The starting design is a nanobody that sits against a YHS domain protein from a Saprospiraceae bacterium, making most of its contacts through CDR3. All structures and outcomes here are computed, and none has been tested by experiment. Residues are numbered sequentially along each chain, not by an antibody scheme.

Target sequence: MHRLIYLISGLSFTMSLSFCQTSAEADFKKLNVDKNHLALRGYDPVSYFHQGPVQGNPNWTAIHAGITYLFVSGANRDTFALHPEKYVPAYGGWCAYAMSLKGQKVEVDPLTYKIVEGRLLLFYNKRATNTLKLWNQLPDPEFELLNKADDYWKKIQQDH

Starting binder: QVKLQESGGGLVQPGESLTLSCAVSVRISSFNIVGWYRQAPGKQREMVASIYNDGTTGYLDSVKGRFTVSRDNTKNTVKLQMNSLKPEDTAIYYCNALRLDGRKIEQYWGQGTQVTVSS

Structure prediction before any mutation:
């Protein structure tokens, strides 16, 4: 949801327009980004699809849907800009395992990931718990896990 | 803090049955999933059976129809009934409990109990 502030000068009244949390800010509360709307803790989203995640450089930046991404190179930034939907993490960047289990937004380790059907999935990896390992051990077919996570994520995106 | 303690392992002949039990030191209903893993020598730990807080269950394909997981929320126990045991079921069996806590995951393991099915 998006609201504008208008200041009307020349008339003897003040219109107080609150900046509602912009639709981008409301969406950001649903997303795994920091206070500056940086995704992936600054890891390069394109790098995941090649040689694995590498920390991006602030000199190469792109903004997509209000989210900031950093890149190791201008080439990766330009690749991202052409097709951002190919490289953005699934489920808002939240843990895919927890999303499939209960639709809960659980933090992730940017280095713990899997590319599944061209999608970047991220996982929790802390305190001897690695949900990528748990994901791979589930008896369910992987496409069913994806369907569960997709359904939960859709519900989260629709919740106001 | 949270403790999981397995019991019921042992040495059996092929075709025999065992019941594993896991005592949980806190309310078992506080976990999203509880269940059993096993690890044979030289192999990776694998999930054998799980039970979700809503009572649904999942099983490793090779144990479906032979193994049954259940829980007792009043006694805070998880059980694994293992029927028609085979030599390939020989492993250390671990009780496992997992819960989502805010933005984090808590996972707990027992020390394991040996199940040996003679060949």
């Amino acid at each position: 949801m998006h609201r504008l502030i208008y200041l009307i000068s020349g008339l003897s009244f003040t219109m107080s327009l609150s900046f509602c949390q912009t639709s981008a800010e409301a969406d950001f509360k649903k997303l795994n980004v920091d206070k500056n709307h940086l995704a992936l803790r600054g890891y390069d989203p394109v790098s995941y699809f090649h040689q694995g995640p590498v920390q991006g450089n602030p000199n190469w930046t792109a903004i997509h849907a209000g989210i900031t991404y950093l890149f190791v190179s201008g080439a990766n930034r330009d690749t991202f800009a052409l097709h951002p939907e190919k490289y953005v993490p699934a489920y808002g960047g939240w843990c895919a395992y927890a999303m499939s289990l209960k639709g809960q937004k659980v933090e992730v380790d940017p280095l713990t990931y899997k590319i599944v059907e061209g999608r970047l999935l991220l996982f929790y990896n802390k305190r001897a718990t690695n949900t990528l390992k748990l994901w791979n051990q589930l008896p369910d077919p992987e496409f069913e896990l994806l369907n569960k996570a997709d359904d939960y994520w859709k519900k989260i995106q629709q919740d106001h | 803090q949270v403790k999981l303690q397995e019991s019921g392992g042992g040495l059996v002949q092929p075709g025999e049955s065992l019941t594993l039990s896991c005592a949980v030191s806190v309310r078992i209903s506080s976990f999203n999933i509880v269940g059993w893993y096993r690890q044979a020598p030289g192999k990776q730990r694998e999930m054998v059976a799980s039970i979700y807080n809503d009572g649904t269950t999942g099983y490793l394909d090779s144990v479906k129809g032979r193994f049954t997981v259940s829980r007792d929320n009043t006694k805070n126990t998880v059980k694994l009934q293992m029927n028609s045991l085979k030599p390939e079921d020989t492993a250390i069996y671990y009780c496992n409990a997992l819960r989502l806590d805010g933005r984090k995951i808590e996972q707990y393991w027992g020390q394991g109990t040996q199940v040996t099915v003679s060949s």

In CDR3, the binder's L98 rests on target Y97, and its L100 lies among target A98, L101, K102 and Q104. The loop then follows the target from Q104 to E107, hydrogen bonding through the backbones of its own G102 and R103. Binder I105 and Q107 both reach target T129. Outside CDR3, binder Y52 leans on target L101, while framework residues R45 and M47 meet the target stretch from Q137 to P139.

Step 1 makes two CDR3 mutations, R to G at position 103 and K to G at position 104. R103 lies against target W94 and K105, and K104 against target E107 and Y124, each with positive target residues nearby. With both side chains removed, predicted binding is compromised. G103 keeps the backbone hydrogen bond to target E107, but G104 only grazes target V106 and Y124. The lost packing, and perhaps a floppier loop, apparently outweigh any relief from charge repulsion. The starting design remains the running best.

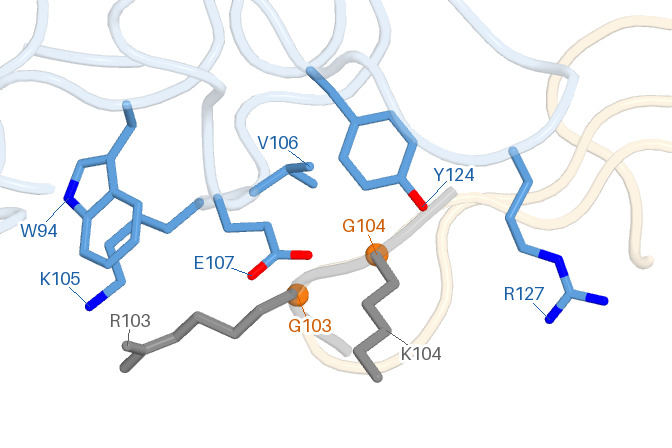
R to G at 103 and K to G at 104, with old side chains in gray, new ones in orange, and target W94, K105, V106, E107, Y124 and R127 in blue. Here and below, any dashes link polar atoms that lie close in one sampled model; the text counts only contacts that most of the models share.

Step 2 changes N to R at position 32, in CDR1, where the asparagine brushes target L101 and K102. Modelled binding comes out weaker than for the running best. The arginine only skims target K102 and Q104. Binder D54 gains a salt bridge to target K102, among other new contacts, but binder L100 loses its hold on target A98, L101 and K102. A long positive side chain beside that lysine may unsettle the leucine's seat. The mutation is dropped.

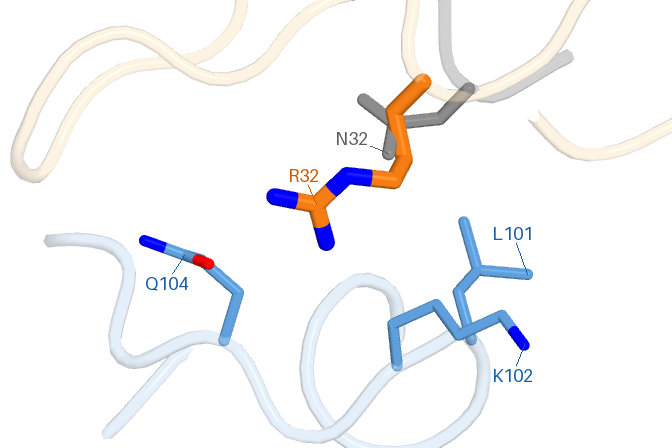
N to R at 32, with target L101, K102 and Q104.

Step 3 changes G to S at position 58, a CDR2 site with no consistent contact to the target. The mutation is predicted to leave affinity about where it is. The serine reaches the edge of target P139 and D140, probably too lightly to matter, and the running best is unchanged.

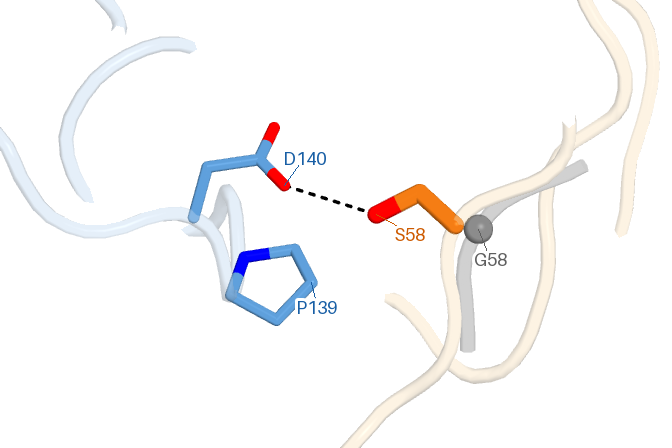
G to S at 58, with target P139 and D140.

Step 4 pairs Y to V at position 52 with R to I at position 103. The tyrosine sits on target L101, and the arginine on target W94 and K105. The modelled complex seems more loosely bound. V52 still reaches target L101, and I103 keeps target W94 and the backbone bond to E107. Elsewhere, however, binder L98 leaves target Y97, binder L100 leaves target L101, and binder I105 leaves target T129. The cost may lie in this general loosening of CDR3, which cannot be assigned to either mutation alone. Neither is kept.

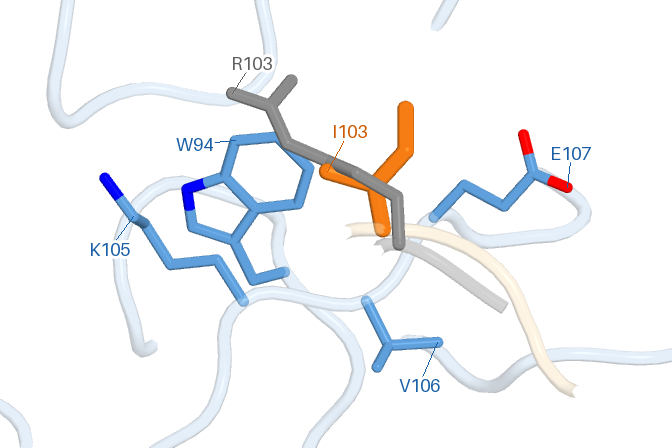
R to I at 103, with target W94, K105, V106 and E107.

Step 5 combines G to S at position 58 with L to I at position 98. The glycine has no steady partner, and the leucine rests on target Y97. Per the model, binding moves sharply upward. I98 packs against helical target residue L134, and S58 now hydrogen bonds to target D140. Binder Y37 settles on target Q137, binder Y52 reaches target D140, and binder R103 no longer sits close to the like charge of target K105. Since the serine alone changed little, the isoleucine seems to matter, perhaps by shifting the fit so that the serine can bond. It is never tested without the serine, so the gain belongs to the pair. This design becomes the running best.

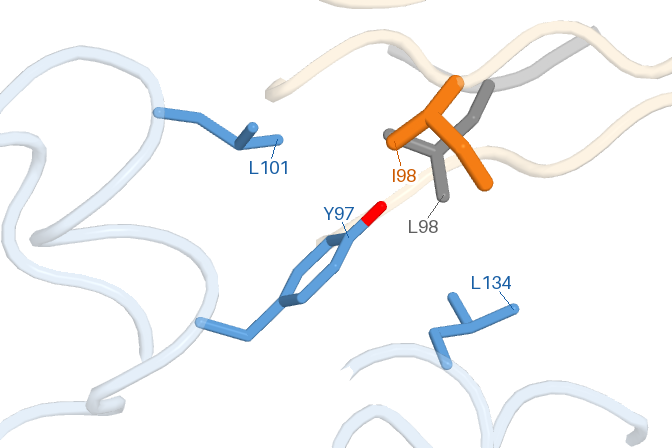
L to I at 98, with target Y97, L101 and L134.

Step 6 changes I to V at position 105, in CDR3, where the isoleucine now touches target V106, Y124, T129 and T131. With this mutation, predicted binding is improved. The valine keeps target Y124, T129 and T131 but gives up V106, and binder Q107 comes away from target L134. A slightly smaller branched side chain may fit more comfortably, though the contacts themselves do not explain the gain. V105 joins the running best.

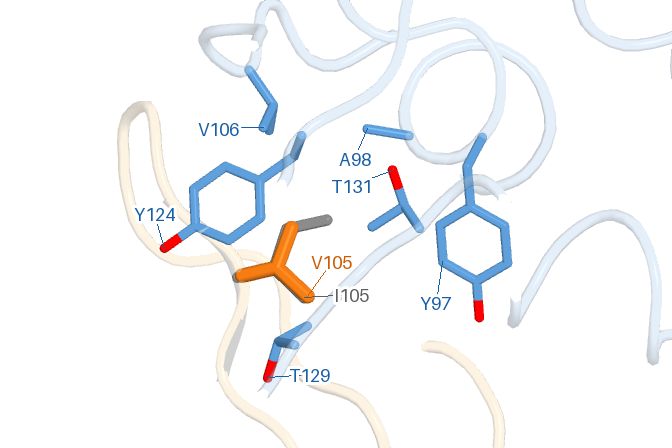
I to V at 105, with target Y97, A98, V106, Y124, T129 and T131.

Step 7 makes N to D at position 32 and D to R at position 101. The asparagine lightly touches target L101 and K102, and the aspartate just reaches target Q104. Computed binding comes out stronger than for the running best. D32 lies against target K102 and forms a salt bridge with it, while binder R101 stays as peripheral as the residue it replaces. The new charge pair is the likelier cause, and it fits the poor showing of arginine at 32, but the two mutations are not separated. Both are carried forward.

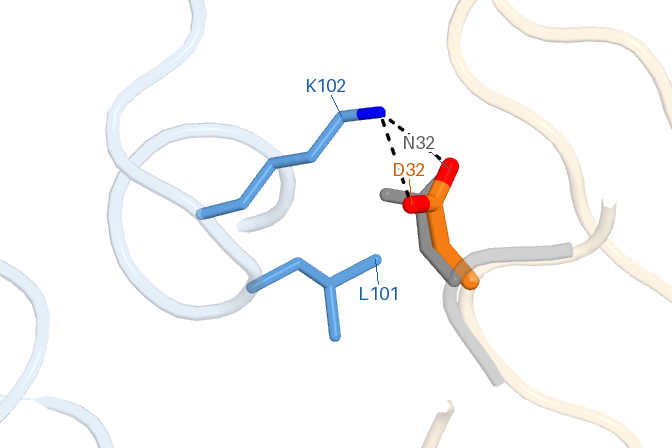
N to D at 32, with target L101 and K102.

Step 8 makes L to D at position 100 and R to I at position 103. The leucine is nestled among target A98, L101, K102 and Q104, while the arginine covers target W94 and bonds through its backbone to target E107. The pair is predicted to reduce affinity greatly. The model finds no reliable placement for this binder, so new contacts cannot be read. Putting a carboxylate into a largely nonpolar seat is a plausible cause, especially as I103 still allowed a pose in step 4, although its share is unknown. Both mutations are discarded.

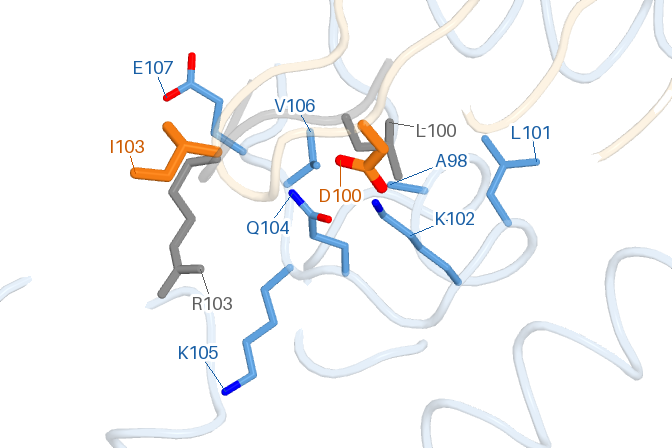
L to D at 100 and R to I at 103, with the variant laid onto the earlier design's pose beside target A98, L101, K102, Q104, K105, V106 and E107.

Step 9 returns two sites to their starting residues, with D to N at position 32 and S to G at position 58. D32 holds the salt bridge to target K102, and S58 touches target P139 and hydrogen bonds to D140. The predicted complex seems much more loosely bound. Both polar links disappear, as do binder Y37's hydrogen bond to target Q137 and binder Y52's packing on target D140. New packing by binder I33 and M47 does not appear to compensate. This suggests that D32 and S58 together are important anchors, and both stay.

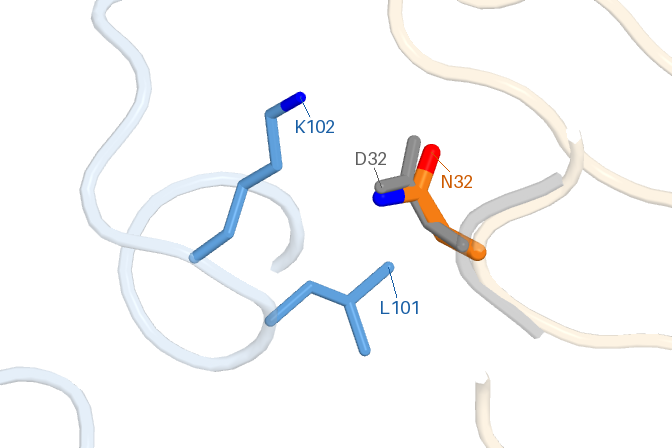
D to N at 32, with target L101 and K102.

Step 10 makes I to N at position 33 and S to I at position 58. I33, in CDR1, grazes target Y97, L101 and L138, and S58 bonds to target D140. Per the model, binding moves steeply downward. N33 has no lasting contact. I58 spreads over target Q137, L138 and P139 but has no hydroxyl to offer D140. Binder Y52 also loses target D140, and binder Y37 its hydrogen bond to target Q137. Nonpolar bulk seems a poor trade for this polar network, though the loss of I33 may contribute. The running best stands.

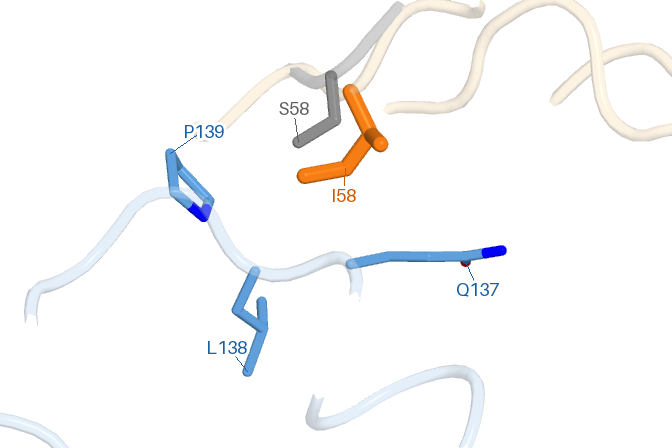
S to I at 58, with the old binder laid onto the new pose beside target Q137, L138 and P139.

Step 11 changes I to M at position 33, again replacing the light contact with target Y97, L101 and L138. With methionine here, predicted binding is essentially untouched. The longer side chain does settle onto target Y97 and L138, but binder I98 slips off target L134, binder Y52 stops packing on target D140, and binder Q107 loses its hydrogen bond to target T129. Gains and losses appear to cancel, and I33 is retained.

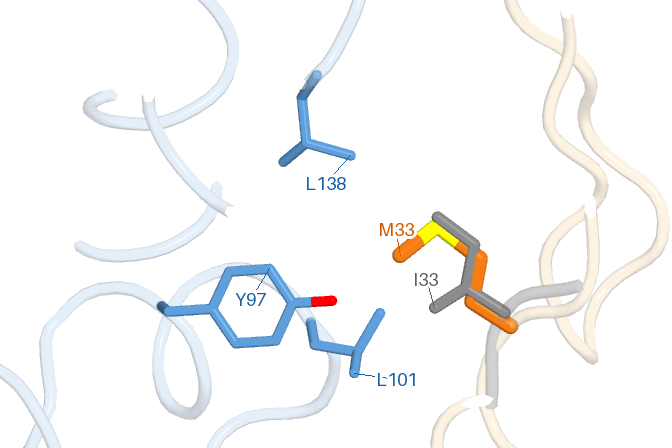
I to M at 33, with target Y97, L101 and L138.

Step 12 makes D to S at position 32 and Y to I at position 52. The aspartate pairs with target K102, while the tyrosine spans target L101 and D140 and hydrogen bonds to the latter. Modelled binding comes out weaker than for the running best. S32 cannot form a salt bridge, and I52 makes only glancing contact with target L101. Binder L100 also loses that leucine, and binder Q107 its bond to target T129. Each mutation removes a polar link, so either could account for the decline. Neither is kept.

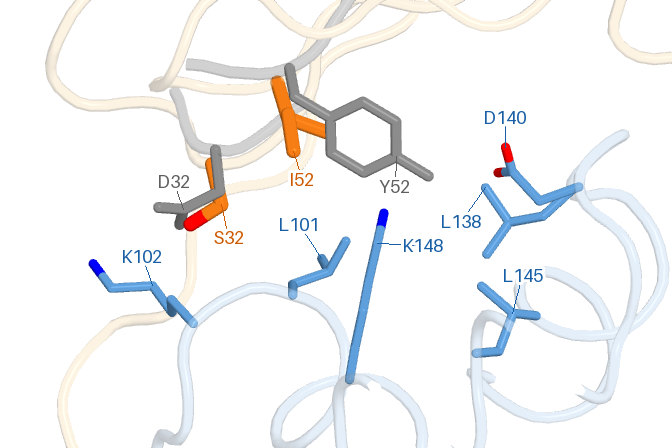
Y to I at 52 and D to S at 32, with target L101, K102, L138, D140, L145 and K148.

Step 13 changes S to R at position 58, where the serine touches target P139 and bonds to D140. The mutation is predicted to reduce affinity. The arginine does form a salt bridge with target D140, but it also comes close to the positive charge of target K148. Binder Y52 loses target D140, and binder M47 loses target L138. The large side chain probably displaces more than it supplies, whereas serine leaves room for the tyrosine to share the aspartate. S58 stays.

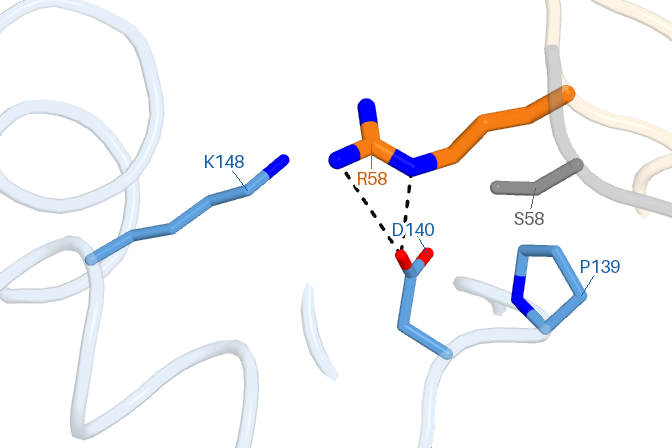
S to R at 58, with target P139, D140 and K148.

Step 14 changes I to V at position 98, where the isoleucine rests on target L134. The modelled complex seems just as tightly bound. The valine touches both Y97 and L134 of the target, and binder Q107 regains contact with target L134. Valine and isoleucine both branch at the beta carbon, which may be what suits this site. With no clear gain, I98 remains.

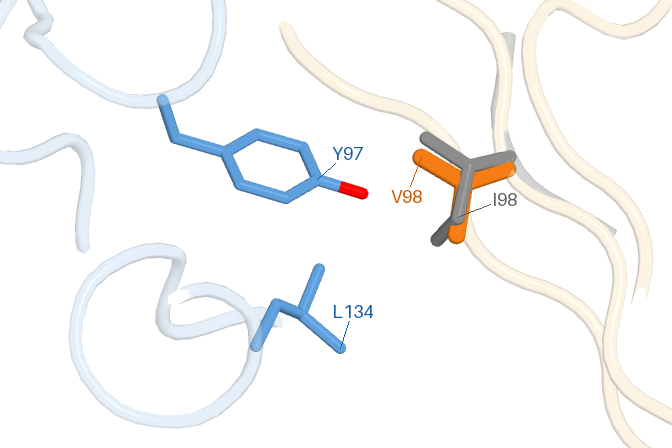
I to V at 98, with target Y97 and L134.

Step 15 makes D to L at position 32 and R to E at position 103. The aspartate is paired with target K102, and the arginine contacts target W94 and, by its backbone, E107. Per the model, binding moves far downward. E103 keeps both contacts, while L32 trades the salt bridge for packing on target Y97 and L101. Further away, binder Y37 loses target Q137 and binder M47 loses target L138, although binder Y52 and S58 find new contacts on that stretch. The missing salt bridge and a shifted framework are likely causes, but the charge reversal at 103 may also count. Both mutations are dropped.

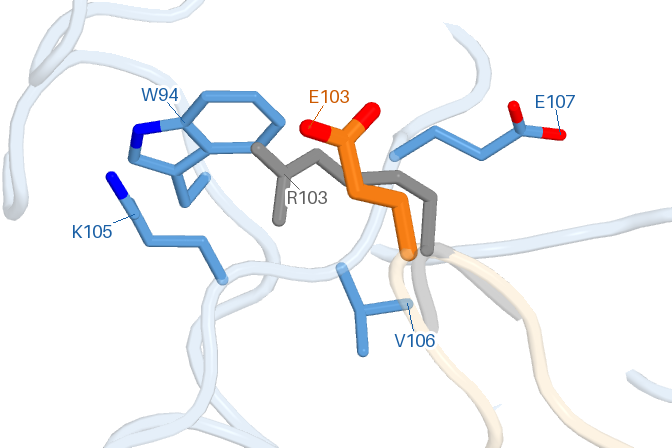
R to E at 103, with target W94, K105, V106 and E107.

The overall best is the design from step 7, which carries D32, S58, I98, R101 and V105. It is predicted to bind far better than the start, and its interface is modelled with confidence.

Final binder: QVKLQESGGGLVQPGESLTLSCAVSVRISSFDIVGWYRQAPGKQREMVASIYNDGTTSYLDSVKGRFTVSRDNTKNTVKLQMNSLKPEDTAIYYCNAIRLRGRKVEQYWGQGTQVTVSS

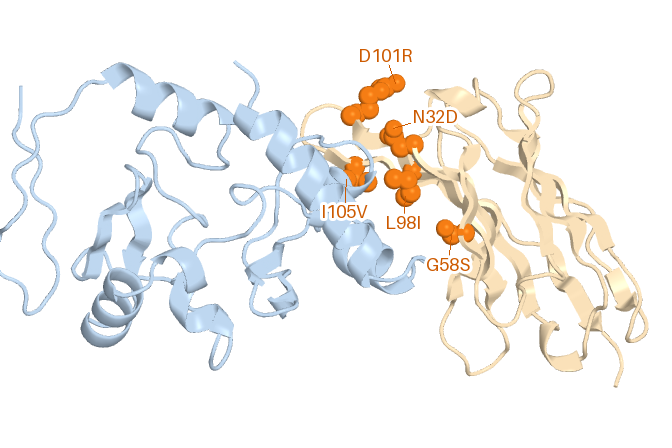
The whole final complex, with the target in pale blue, the binder in pale orange, and the side chains that differ from the start as orange spheres.

The predictions favor a binder with nonpolar packing on the target's helices and well-matched polar partners on its loops. The packing comes from leucine at binder position 100, against target A98 and L101, and from isoleucine or valine at 98, against target L134. At 105, valine is preferred to isoleucine, and 33 accepts isoleucine or methionine. The polar anchors are aspartate at 32 for target K102, and a small serine at 58 that shares target D140 with binder Y52. Framework residues Y37 and M47 hold target Q137 to P139, while CDR3 keeps its backbone bond to target E107 and lays R103 on target W94 and K104 on target E107 and Y124.

The predictions disfavor arginine at 32 or 58. Judging from paired mutations only, they also argue against giving up the negative charge at 32, putting a charge at 100 or isoleucine at 58, shrinking Y52, or stripping the side chains from 103 and 104. A new contact, even a salt bridge, tends not to help when it comes at the cost of existing ones.